A helical minibinder against subunit F of a V-type ATP synthase

The target was subunit F of the V-type ATP synthase from Bacillota, a small component of the enzyme's central stalk.

Target sequence: MKFFVLSDKPDVYLGMRLAGMDGAVVENRTEALDKIREIVAAKEVGILLITGELMDQCEPELTAIRRDNRLPVMTRISDRSGESATKGLERYVHESLGINL

Starting binder sequence: SEEKKEELKEAVKELLEIQRESRKEMKESLSEVFENGGPFNPELIQRAIARIQSLLFRKLQPKVKELLKKFPAEKVEKVVDSLNSAVLKEDD

Structure prediction before any mutation:
């Protein structure tokens, strides 16, 4: 079992590769879904990290894939291109609790 | 050109330092998941993701973005491949 990063951003991919995580670069939704189906079928990846914008483009089909497959666990990773983990948390708190931060 | 060769040599030295630090930090970030619950413990996964995102934001992405301004992505990838191969030989 291993981690794998899928991104449309070469700097994310190359940075993760340098730090020892396998990954791939894809350019669009179609390439991403093809790669995801390949990863699921190979059953070598336990946790699949997908950069947020790319993941959003795949979400309707990802719901179906996750329903049919326990692994990999597919999770969002933020990058520096304007989205951060803090901004995602702030939106979640606002939507769930009604608190403006 | 000779100027580009010197810039690349400096970039390689910088990447090597970042790689050593980052691989240690990455291994620490992933160890809890692999050793204590695998992919089925969401709290361990979320903690690992937070640490991986921090590493990406602080060290990896800024340096790689800087290099991609100076060199084609193919050249940067070849450097990363070479550095990764050297680490694998050390681990053996």
């Amino acid at each position: 079992m291993k981690f794998f990063v899928l991104s449309d951003k070469p700097d994310v991919y190359l940075g993760m590769r340098l730090a020892g995580m396998d990954g791939a670069v894809v350019e669009n939704r179609t390439e991403a879904l093809d790669k995801i189906r390949e990863i699921v079928a190979a059953k070598e990846v336990g946790i699949l990290l997908i950069t947020g914008e790319l993941m959003d483009q795949c979400e309707p089909e990802l719901t179906a894939i996750r329903r049919d497959n326990r692994l990999p666990v597919m999770t969002r990773i933020s990058d520096r291109s304007g989205e951060s983990a803090t901004k995602g948390l702030e939106r979640y708190v606002h939507e769930s609790l009604g608190i403006n931060l | 050109s000779e100027e580009k060769k010197e810039e690349l040599k400096e970039a390689v030295k910088e990447l090597l330092e970042i790689q050593r630090e980052s691989r240690k930090e990455m291994k620490e970030s992933l160890s809890e998941v692999f050793e204590n619950g695998g992919p089925f413990n969401p709290e361990l996964i979320q903690r690992a993701i937070a640490r991986i995102q921090s590493l990406l934001f602080r060290k990896l992405q800024p340096k790689v973005k800087e290099l991609l301004k100076k060199f084609p992505a193919e050249k940067v990838e070849k450097v990363v491949d070479s550095l990764n191969s050297a680490v694998l030989k050390e681990d053996d």

The site comprised a target helix running from Asp11 to Ala19, neighboring strands bearing Phe3, Ile47 and Ile77, and a loop from Ser78 to Arg80. The 92-residue binder met it with three helices and a loop. All structures and changes in binding were computed, and none was checked by experiment. Each candidate carried binder mutations and was compared with the parent, the best design up to that point.

The first candidate changed Met26 to Val and Val33 to Leu in helix 1. Met26 had touched target Ala19 and Met21, and Val33 target Phe3. Engagement was predicted to be impaired. Val26 now met Phe3 and Leu33 met Ile47, while binder Arg23 lost its hydrogen bond to the target's Leu18 backbone. Either mutation could have been responsible.

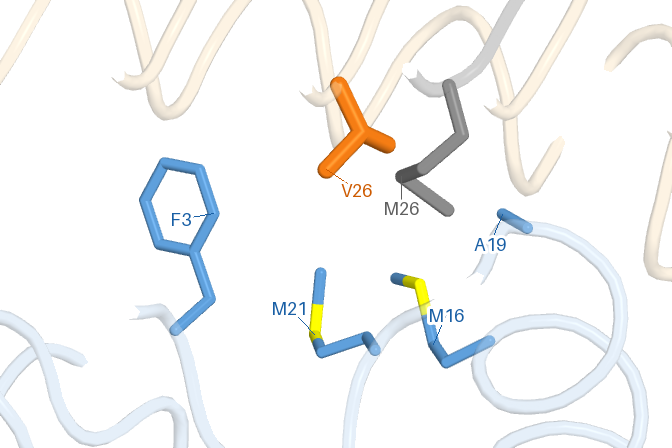
Met26 to Val near target Phe3, Ala19 and Met21, with the old side chain gray, the new one orange and the target blue. The close-ups each come from a single predicted structure, whose polar contacts are dashed; the discussion ignores those that don't recur across predictions.

Gln19, resting against target Leu18, was changed to Asn. The model left affinity where it was. Asn19 hydrogen-bonded to the Leu18 backbone while Arg23 ceased to, perhaps an even exchange.

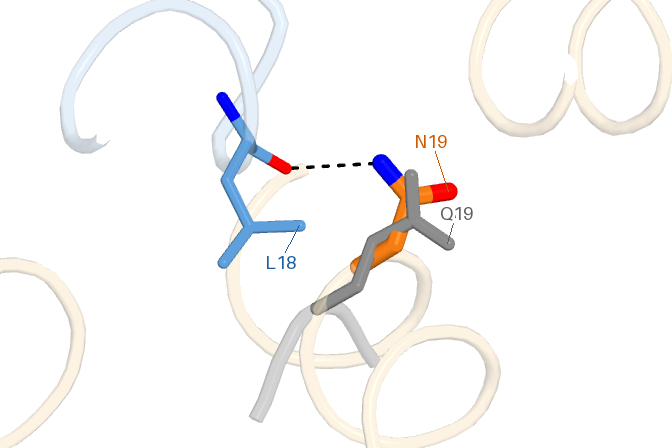
Gln19 to Asn beside target Leu18.

Met26 to Gln was paired with Asn84 to Arg. The methionine had lain against target Ala19 and Met21, and the asparagine, in helix 3, had bonded to the target's Arg17 backbone. This was a much weaker predicted binder. The pose shifted, Gln26 bonded to the Ala19 backbone, and Arg84 lay near Arg17 without the former bond. Charge repulsion, or a polar group among nonpolar neighbors, may explain the loss.

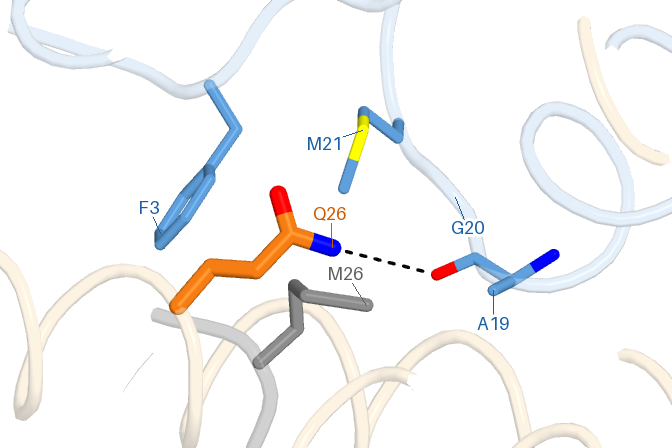
Met26 to Gln with target Phe3, Ala19 and Met21.

Gln53 in helix 2, which touched target Ile77 and bonded to the Ser78 backbone, became Phe. Modelled engagement was severely impaired. The ring reached target Ile77, Ser78 and Leu89 but could not form the hydrogen bond, which apparently mattered more than added nonpolar contact.

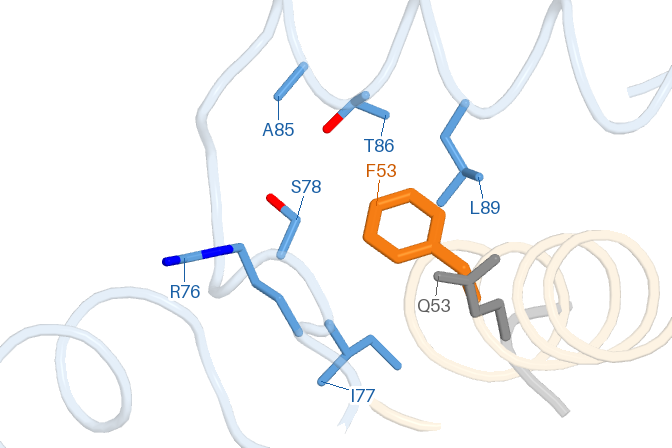
Gln53 to Phe among target Ile77, Ser78 and Leu89.

Phe57, lying along the target loop from Ser78 to Arg80, was changed to Glu. Predicted affinity stayed level. Glu57 only grazed Arg80, suggesting that the ring had contributed little.

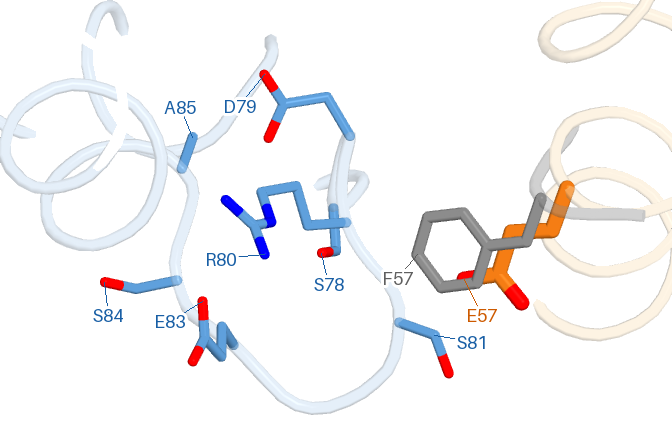
Phe57 to Glu near target Ser78, Asp79 and Arg80.

Arg23 to Met came with Gln61 to His. Arg23 had bonded to the target's Leu18 backbone and touched Ala19, and Gln61 had bonded to target Asp11. The candidate was computed to bind far more weakly, and no reliable pose emerged. Disrupting polar anchors at both ends of the target helix was a plausible cause.

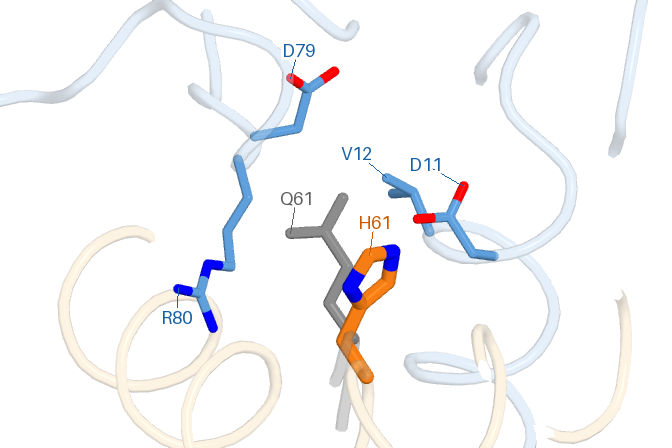
Gln61 to His near target Asp11 and Asp79.

Val33 to Ala and Phe57 to Val shrank side chains that had touched target Phe3 and the Ser78 loop, respectively. Engagement was expected to be preserved. Ala33 still reached Phe3 and Val57 merely brushed the loop, so neither position seemed to need its bulk.

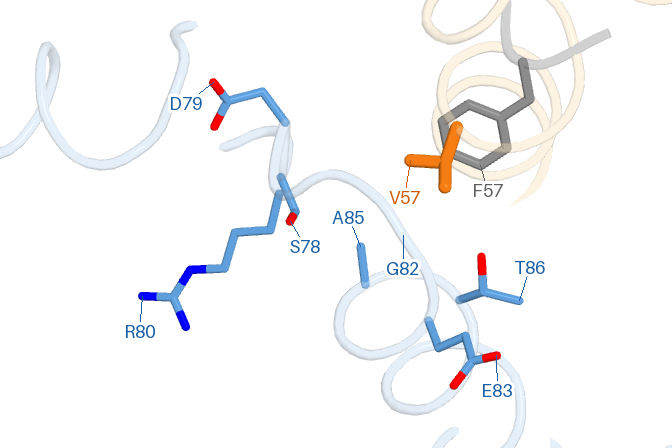
Phe57 to Val near target Ser78, Asp79 and Arg80.

Gln19 to Tyr and Gln61 to Tyr replaced a contact with target Leu18 and the hydrogen bond to target Asp11. The model put affinity far lower and could not place the binder with confidence. Both candidates with a ring at position 61 thus fared badly, hinting that Gln suited it, although each carried a second mutation.

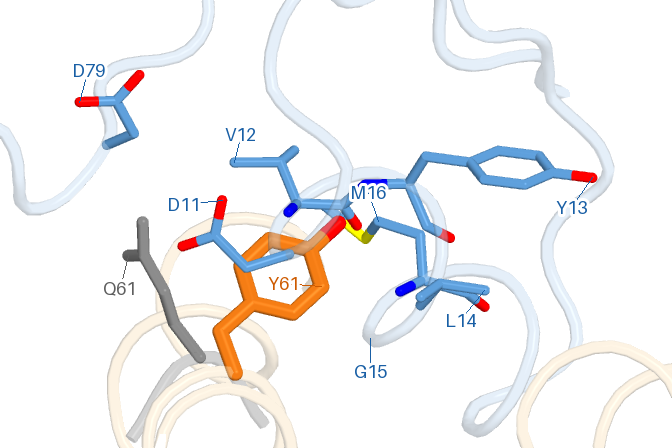
Gln61 to Tyr beside target Asp11, Val12 and Asp79.

Pro39, in the binder's loop, touched target Met1, Ile47 and Leu71 and was changed to Gln. The predicted binder was neither stronger nor weaker. Gln39 made no lasting contact, so the proline's contacts appeared dispensable.

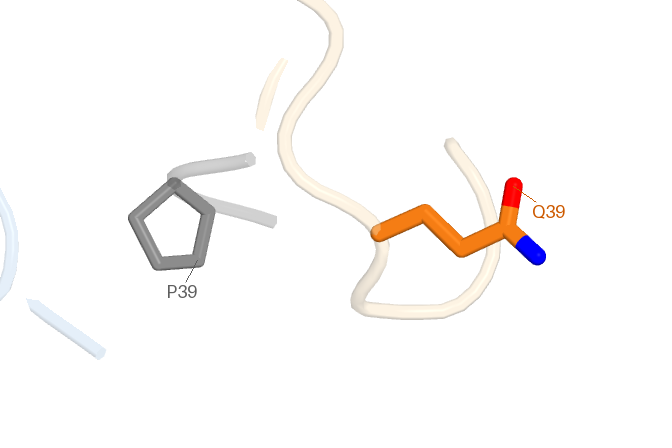
Pro39 to Gln, with no target residue close enough to be drawn.

The adjacent Phe40, against target Arg70 and Leu71, became Met. Modelled engagement was maintained. Met40 touched Leu71 and Val73, probably trading one nonpolar contact for a comparable one.

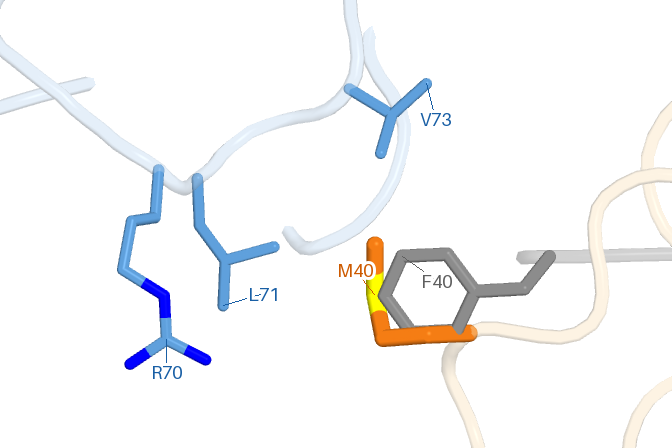
Phe40 to Met with target Arg70, Leu71 and Val73.

Gln53 to Glu was combined with Phe57 to Gln. Gln53 had touched target Ile77 and bonded to the Ser78 backbone, while Phe57 had lain along that loop. Predicted affinity rose, and this candidate became the parent. Glu53 kept the backbone bond, Gln57 added another to Ser78, and binder Leu56 and Leu60 gained contact with target Asp79 and Met16, respectively. The loop's backbone seemed to suit polar partners, though the gain could not be assigned to either mutation alone.

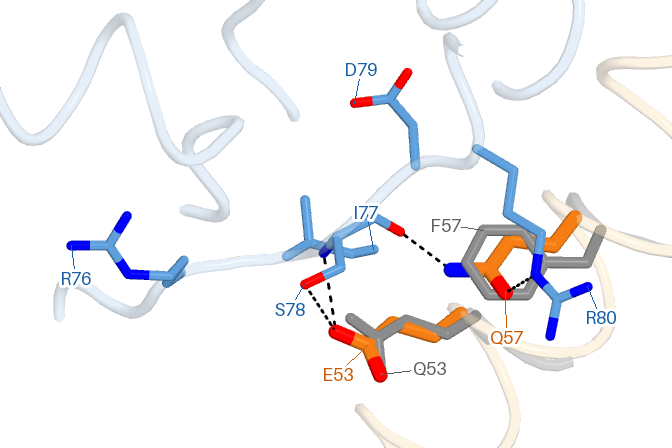
Gln53 to Glu and Phe57 to Gln along target Ile77 to Arg80.

The new Gln57, bonded to the target's Ser78 backbone and touching Asp79 and Arg80, was shortened to Asn. Computed binding was about equal to the parent's. Asn57 bonded to the backbone of both Ser78 and Arg80, so either amide appeared to serve.

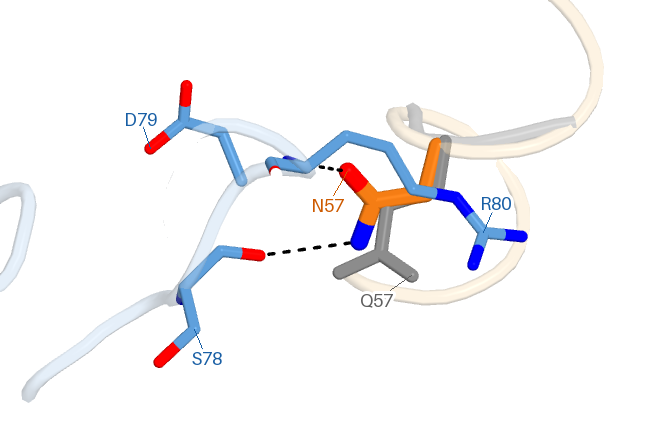
Gln57 to Asn with target Ser78, Asp79 and Arg80.

Glu53 to His was tried with Lys69 to Gln. Glu53 had touched target Ile77 and bonded to Ser78, whereas Lys69 had no stable contact. Engagement was predicted to suffer. The pose shifted, and His53 met target Ile77 and Ala85 without the Ser78 bond. Gln69 stayed clear of the target, making that lost bond the likelier cause, as with Phe53.

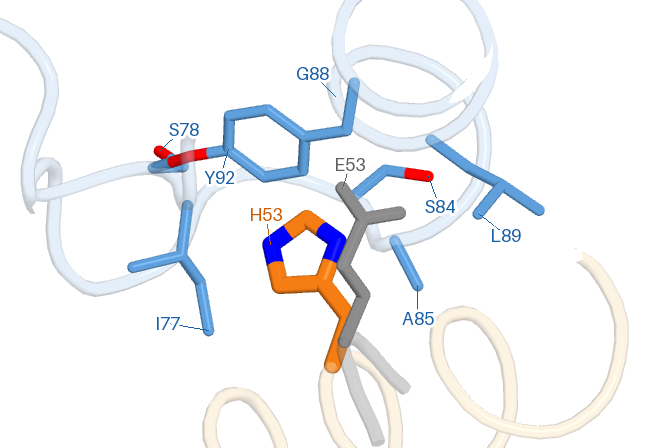
Glu53 to His near target Ile77, Ser78 and Ala85.

Leu16 in helix 1, which had no regular contact with the target, became Phe. The model showed affinity essentially unchanged. Phe16 also stayed out of the interface, presumably the reason it mattered little.

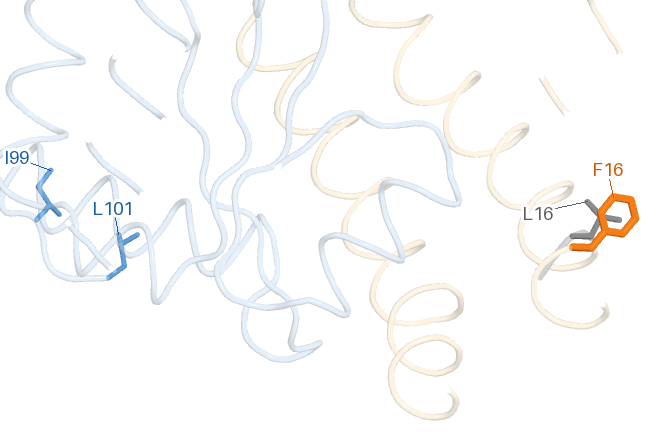
Leu16 to Phe with target Ile99 and Leu101.

Val64 to Ala accompanied Pro72 to Lys. Val64 had touched target Asp11 and Leu14 from helix 2, while Pro72 lay in a loop outside the interface. The result was a weaker predicted binder. Ala64 kept both neighbors and Lys72 found none, but the Arg23 backbone bond disappeared. Looser packing or a less rigid loop might have contributed, and the contacts did not settle which.

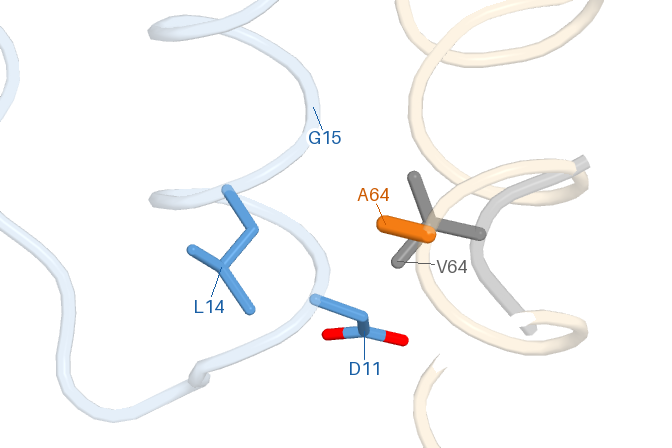
Val64 to Ala beside target Asp11, Leu14 and Gly15.

Leu30 in helix 1, against target Phe3, was changed to Tyr. Modelled engagement was enhanced, and the mutation was carried forward. Tyr30 retained the Phe3 contact and hydrogen-bonded to the target's Met1 backbone. The pose shifted, bringing binder Val33 against target Ile47 and binder Phe34 against target Lys2 and Gly46. Tyrosine probably suited this edge by offering both a ring for packing and a hydroxyl for bonding.

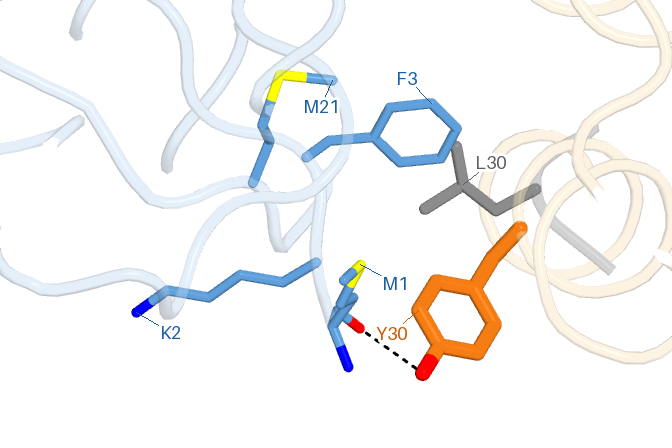
Leu30 to Tyr with target Met1, Lys2 and Phe3.

Ser22, also in helix 1 and touching target Ala19, became Lys. Predicted affinity fell sharply. Lys22 held no steady contact, and the backbone bonds made by binder Arg23 and Tyr30 were both lost. A long, charged side chain probably did not fit where the helices approached closely.

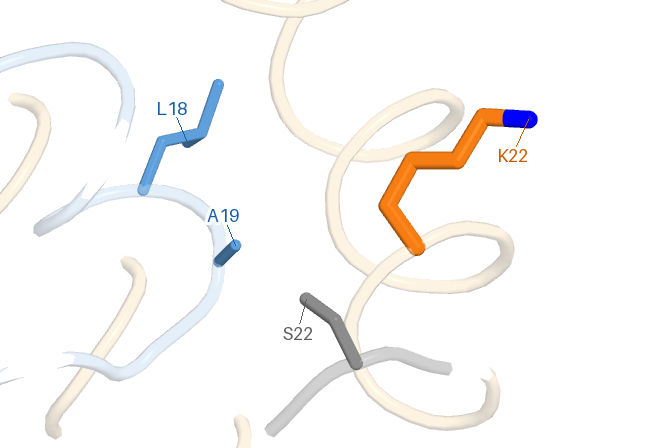
Ser22 to Lys beside target Leu18 and Ala19.

The best design overall carried Leu30 to Tyr, Gln53 to Glu and Phe57 to Gln, and was predicted to bind better than the starting design, with a confidently modelled interface.

Final binder sequence: SEEKKEELKEAVKELLEIQRESRKEMKESYSEVFENGGPFNPELIQRAIARIESLLQRKLQPKVKELLKKFPAEKVEKVVDSLNSAVLKEDD

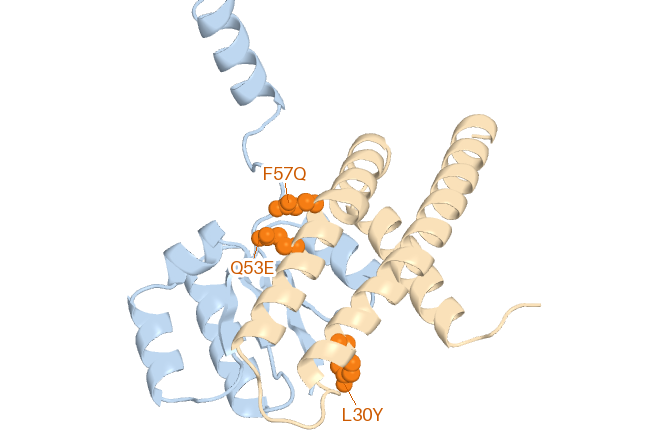
The final complex, with the target pale blue, the binder pale orange and the mutated side chains as orange spheres.

The predictions favored a nonpolar center bordered by hydrogen bonds, many of them to the target's backbone. Binder Ile52, Leu56 and Leu60, never varied, together covered target Phe3, Met16 and Ala19, with Met26 and Val64 alongside. At the border, the favored choices were Tyr30 for target Phe3 and the Met1 backbone, and Glu53 with Gln or Asn at 57 for the Ser78 backbone. The small Ser22 was best retained, as were, on less direct evidence, Arg23 for the Leu18 backbone, Gln61 for Asp11 and Asn84 for Arg17, which also formed a salt bridge with binder Asp81. Positions 16, 39 and 40 tolerated the mutations tried. The predictions argued against a long, charged residue at 22 and a ring at 53 and, more tentatively, against a ring at 61 or a positive charge facing target Arg17.